The binder, a nanobody, covers a largely helical surface of a UPF0033 domain-containing protein from Cycloclasticus, where hydrophobic side chains lie among charged ones and proline-containing loops border the helices.

Target sequence: MKYDITLDAKGLNCPLPLLRLKQQLQKSSPGDIIKMLATDPASHLDVGVFIDKSNHQMLRHERDDDIQCFYIKVAD

Starting nanobody: EVQLVESGGGLVQPGRSLTLSCAASGFTVSEHKMGWYRQAPGKQRELVAAIIGGRTAYADSVKGRFTISRDNAKNSIYLQMNSLRPEDTALYYCAALLFDIVQMYWGQGTQVTVSS

All structures and binding outcomes here are computed, and none has been checked by experiment. Numbering is sequential along each chain and follows no antibody scheme. Each design mutates the incumbent, the best design so far, and is compared with it.

## Design 1: K33R, T56F

Binder K33 in CDR1 forms a salt bridge with target D46, while T56 in CDR2 grazes target H44 and L45. For K33R with T56F, we'd expect stronger binding than the start's, and this becomes the incumbent.

R33 keeps the bridge and F56 stays peripheral. Binder L97 gains contact with target C14 and D46, while binder R55 loses its bridge to target D52. This design alone cannot apportion the credit.

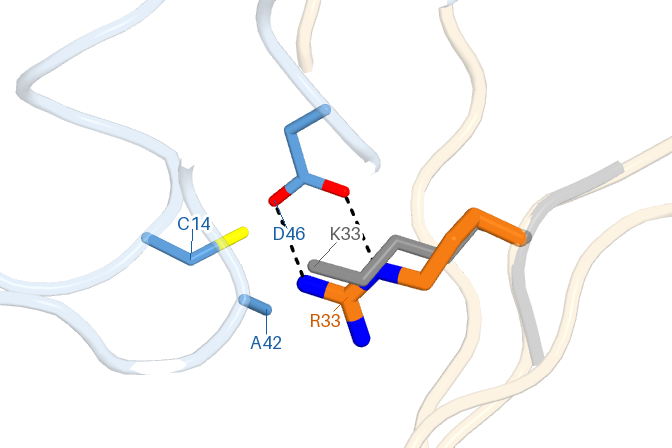
K33R near target C14, A42 and D46, with the old side chain gray, the new one orange and target residues blue. In every panel, a dashed line is a polar contact in that particular model; some don't hold up in repeat predictions, and the text doesn't count them.

## Design 2: F56T

Binder F56 only brushes target H44 and L45. The F56T variant's affinity is estimated to be close to the incumbent's, so F56 stays.

Threonine makes the same faint contacts. Since this variant is the start plus K33R, the earlier gain appears to belong to arginine.

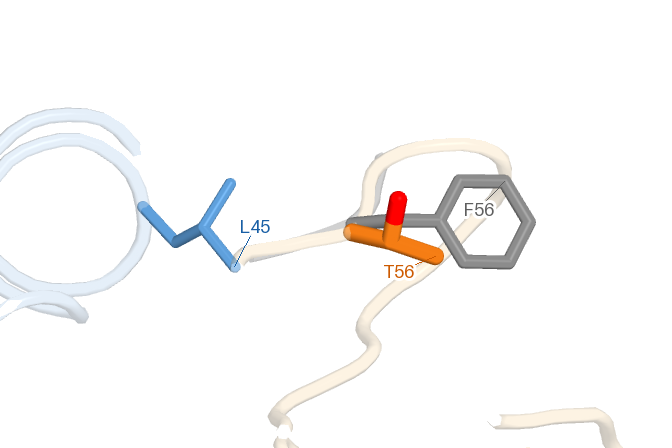
F56T beside target L45.

## Design 3: F99R, M104V

In CDR3, F99 lies against target L18, D46, V49, F50 and K53, and M104 against target C14 and P15. Looking at F99R with M104V, the predicted binding verdict is strongly unfavorable, and both are dropped.

The variant cannot be placed reliably on the target. A charge in a mostly hydrophobic patch and a shorter side chain at 104 could each contribute.

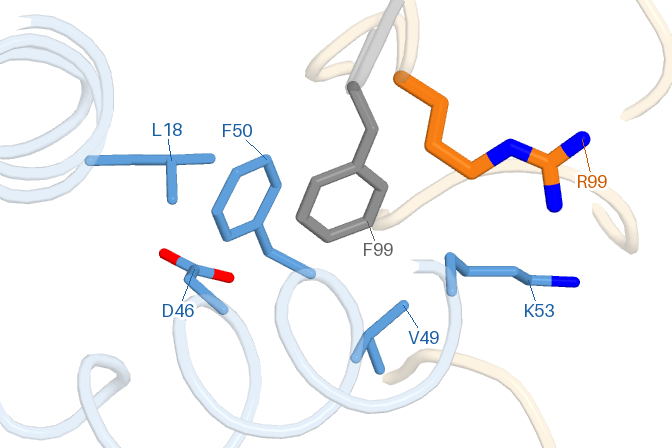
F99R among target L18, D46, V49, F50 and K53.

## Design 4: I51M, R55V

In CDR2, I51 skims target L45, while R55 rests on it and hydrogen-bonds to the backbone of target H44. For I51M with R55V, we'd expect binding on par with the incumbent's, and neither is kept.

M51 remains marginal. V55 holds target L45 without the hydrogen bond, and binder A57 loses its L45 contact. Neither lost interaction seems essential.

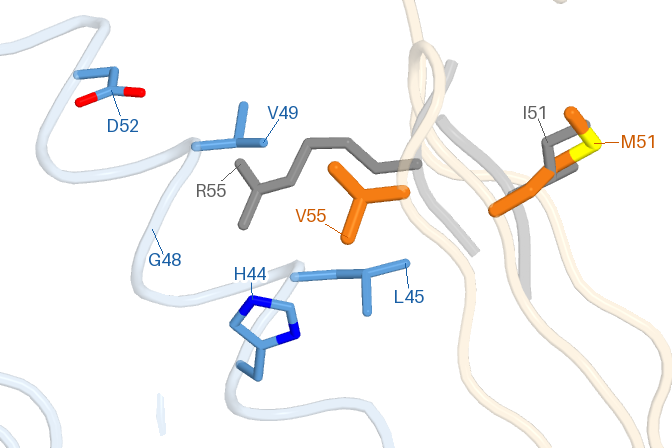
R55V and I51M near target H44, L45, V49 and D52.

## Design 5: R55L, F56T

Binder R55 engages target H44 and L45, which F56 scarcely reaches. With R55L and F56T, affinity is estimated to be near that of the incumbent, which stands.

L55 sits against target L45 and T56 grazes it. Leucine plausibly substitutes for the aliphatic stem of arginine.

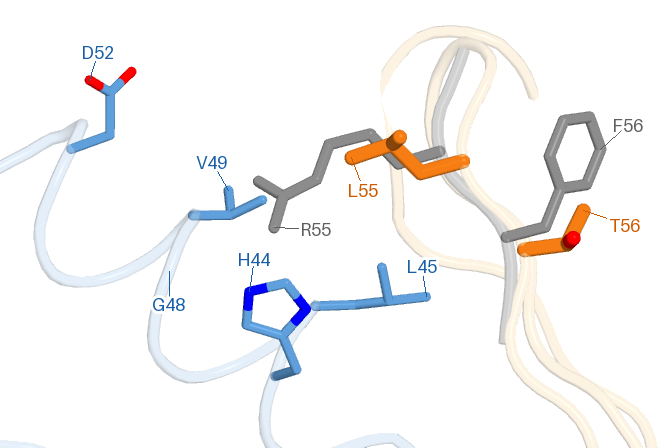
R55L and F56T near target H44, L45, V49 and D52.

## Design 6: R33N, F56I

Binder R33 pairs with target D46, and F56 brushes target H44 and L45. For R33N with F56I, the computed binding verdict is strongly unfavorable, and the pair is discarded.

No dependable binding orientation emerges. Position 56 has already tolerated change, so suspicion falls on N33, which is short, neutral and unable to form a salt bridge, although it is not tested alone.

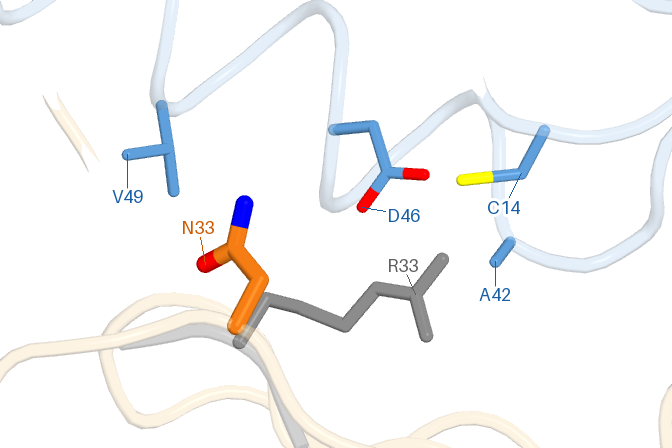
R33N, laid onto the incumbent's pose, near target C14, A42, D46 and V49.

## Design 7: R55L

Binder R55, which contacts target L45 and the H44 backbone, now changes alone. For R55L, we'd expect binding to match the incumbent's, so R55 remains.

Leucine retains only the contact with target L45, again suggesting that the hydrogen bond is dispensable.

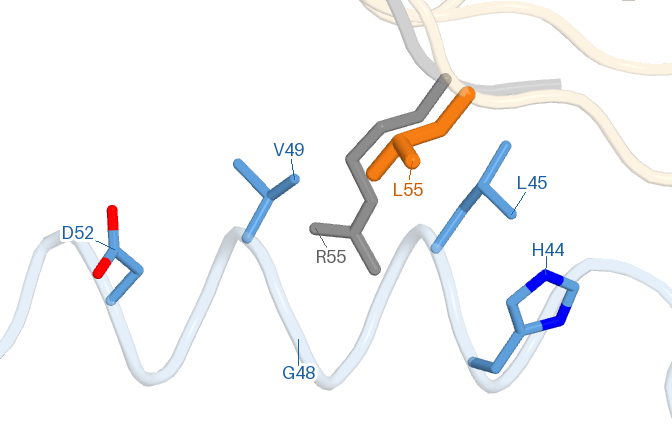
R55L near target H44, L45, V49 and D52.

## Design 8: F56I, F99N

Binder F56 skirts target H44 and L45, while F99 spans target L18, D46, V49, F50 and K53. With F56I and F99N, estimated affinity is lower than the incumbent's, and neither carries forward.

I56 grazes target L45, and N99 hardly reaches target L18, D46 and F50. Lost aromatic packing probably outweighs new contacts from binder R55 to target D52 and binder V102 to target K22.

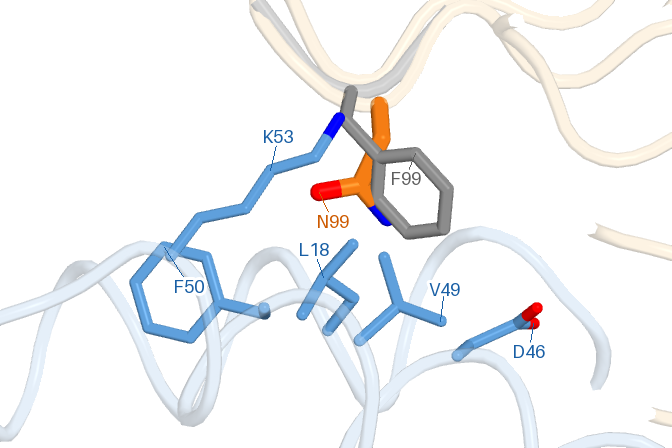
F99N among target L18, D46, V49, F50 and K53.

## Design 9: L97Y, F99W

In CDR3, L97 touches target C14 and D46, and F99 covers the patch around target V49. Looking at L97Y with F99W, the modelled binding verdict is unfavorable, and the incumbent holds.

Y97 adds target P15 and L18. W99 gains a backbone hydrogen bond to target K22 but gives up target D46 and K53, and binder V102 loses target L18 and L19. The larger rings may displace their neighbours in the loop.

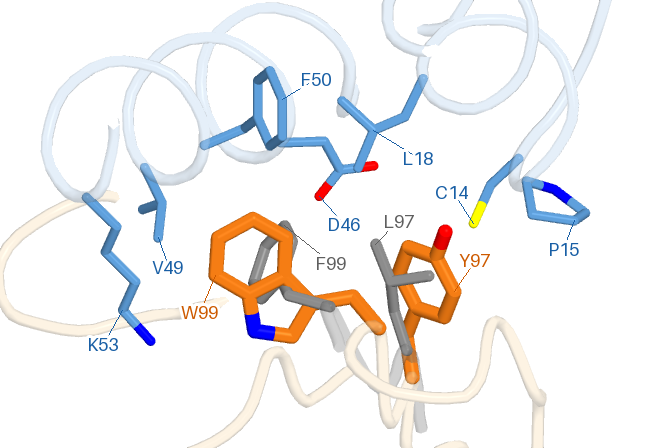
F99W and L97Y near target C14, P15, L18, D46, V49 and F50.

## Design 10: M104Y

Binder M104 rests on target loop residues C14 and P15. For M104Y, we'd expect weaker binding than the incumbent's, so methionine stays.

Tyrosine keeps both partners, but binder L97 loses target C14 and D46. Binder R33 gains target L45, and R55 gains target V49 and D52, apparently without compensating. A rigid ring may fit here less well than flexible methionine.

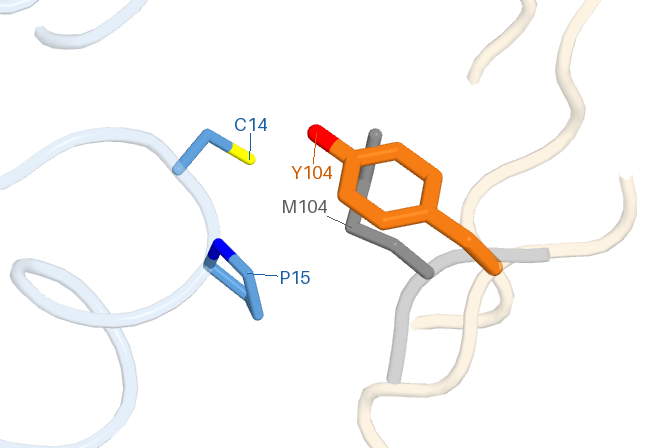
M104Y beside target C14 and P15.

## Design 11: G53R, V102I

Binder G53 in CDR2 has no stable partner, and V102 in CDR3 lies on target L18 and L19. With G53R and V102I, affinity is estimated to be higher than the incumbent's, and both carry forward.

I102 additionally reaches target K22 and F50, whereas binder R53 sits near the like charge of target K53. Fuller packing by isoleucine is the likelier explanation, but neither mutation is isolated.

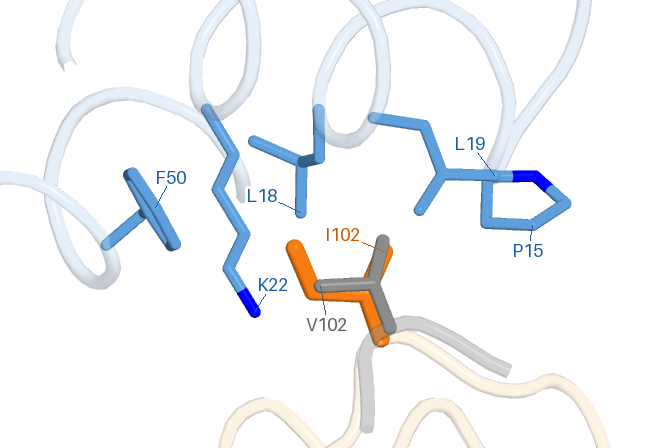
V102I among target P15, L18, L19, K22 and F50.

## Design 12: F56T

In the new incumbent, F56 still only skims target H44 and L45. For F56T, the predicted binding verdict is neutral, and it is not adopted.

T56 is similarly peripheral, and binder A57 loses target A42 at no evident cost.

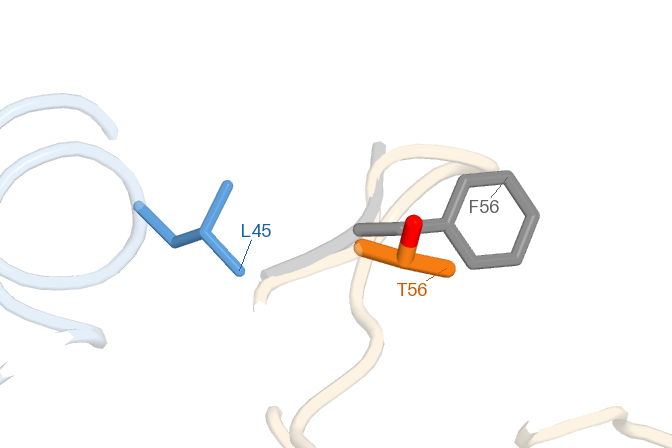
F56T next to target L45.

## Design 13: L98F

Binder L98 in CDR3 makes no consistent contact with the target. For L98F, we'd expect stronger binding than the incumbent's, and this design takes over.

F98 has no steady partner either, so the contacts do not explain the gain. An effect on loop shape is conceivable.

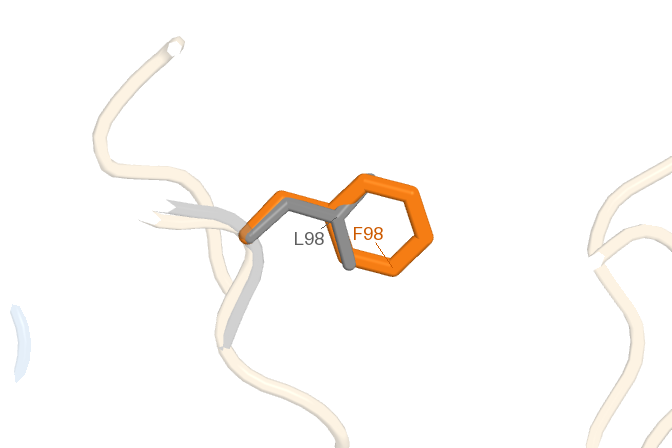
L98F, with no target residue close enough to draw.

## Design 14: L97N, F99Y

Binder L97 meets target C14 and D46, and F99 meets target L18, D46, V49, F50 and K53. With L97N and F99Y, estimated affinity is far below the incumbent's, and both are rejected.

N97 keeps only target C14. Y99 hydrogen-bonds to target D46 but loses F50 and K53, while binder I102 trades target F50 for P15. Added polarity at either position seems a poor exchange for hydrophobic packing.

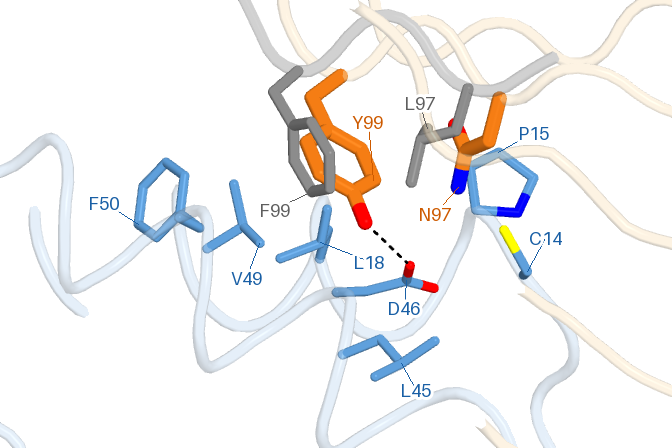
F99Y and L97N near target C14, P15, L18, D46, V49 and F50.

## Design 15: F56I, Y58S

In CDR2, F56 brushes target H44 and L45, and Y58 brushes target P41. Looking at F56I with Y58S, the computed binding verdict is neutral, leaving the incumbent unchanged.

I56 and S58 lightly touch target L45 and P41, respectively, and binder A57 loses target A42. Both rings are probably too peripheral to matter much.

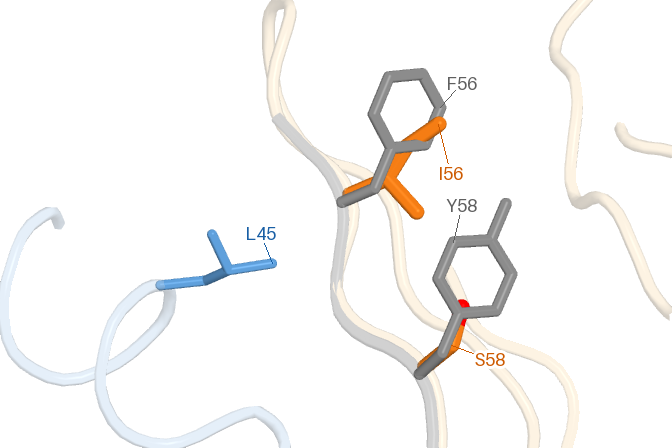
F56I and Y58S with target L45.

## Design 16: F99K

Binder F99, set against target L18, D46, V49, F50 and K53, now changes alone. For F99K, we'd expect much weaker binding than the incumbent's, so phenylalanine stays.

Lysine retains only target V49 and K53. It likely both underfills the patch and brings an unwelcome charge beside a target lysine.

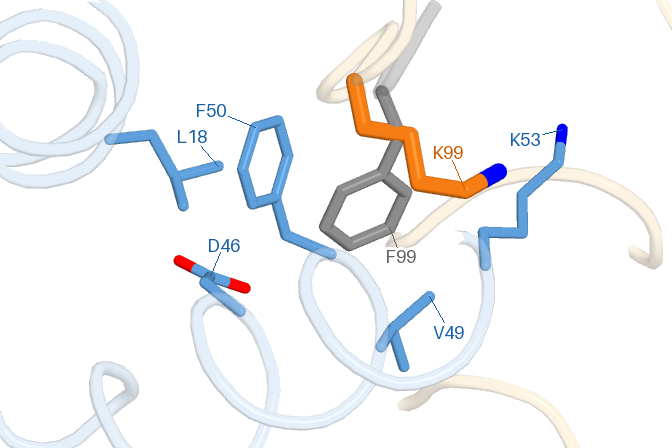
F99K among target L18, D46, V49, F50 and K53.

## Design 17: F56T

Binder F56 remains at the fringe of target H44 and L45. The F56T variant's affinity is estimated to be close to that of the incumbent, which is retained.

Threonine keeps those faint contacts, and binder A57 again loses target A42, consistent with a forgiving edge of the interface.

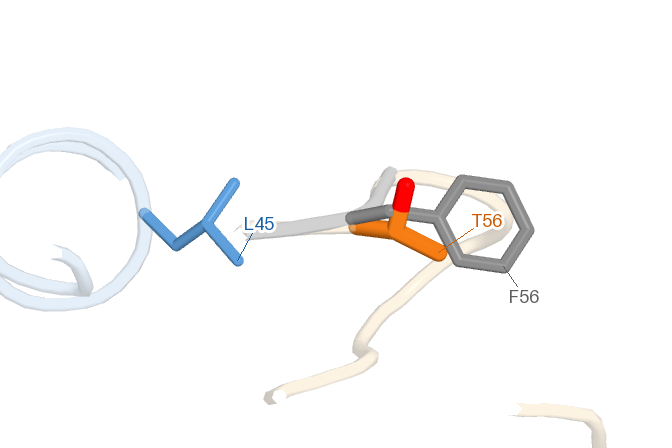
F56T alongside target L45.

## What the predictions favor

Design 13 is the best overall. It carries K33R, G53R, T56F, L98F and V102I, and is predicted to bind far better than the start.

Final nanobody: EVQLVESGGGLVQPGRSLTLSCAASGFTVSEHRMGWYRQAPGKQRELVAAIIRGRFAYADSVKGRFTISRDNAKNSIYLQMNSLRPEDTALYYCAALFFDIIQMYWGQGTQVTVSS

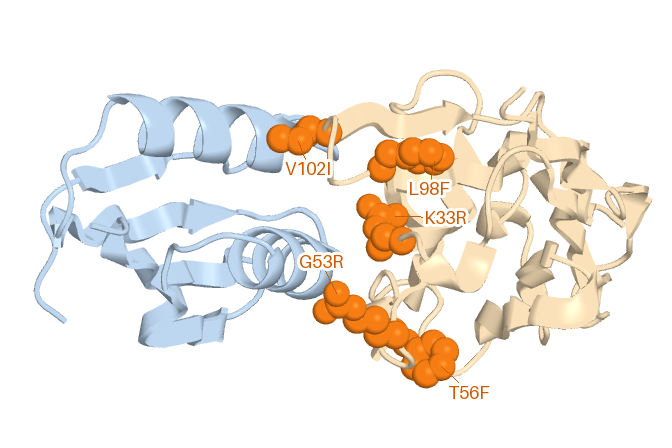
The final complex, with the target pale blue, the binder pale orange and side chains that differ from the start as orange spheres.

The predictions favor a hydrophobic CDR3 of well-matched size. Binder F99 is central, covering the patch around target L18, V49 and F50. Every design replacing it fares worse, even with another aromatic, though only lysine is tested alone. Beside it, binder I102 reaches target L18, L19, K22 and F50, while binder L97 and M104 cover the target loop at C14. Phenylalanine is also preferred at binder position 98, for reasons the contacts leave open.

Among the charged contacts, the best-supported choice is binder R33 opposite target D46. The final model also pairs binder D60 with target R63, and binder R53 with target D52 despite nearby target K53, but neither bridge is tested separately. Binder L47, I52 and A57, never varied, supply nonpolar contact along target P41, A42, L45 and V49.

Binder positions 51, 55, 56 and 58 appear tolerant, with every residue tried at 55 still reaching target L45. The predictions argue against charged or polar residues at binder position 99 and tyrosine at 104. On the weaker evidence of paired mutations, they also disfavor removing the positive charge at 33, making 97 polar, or enlarging 97 and 99 together.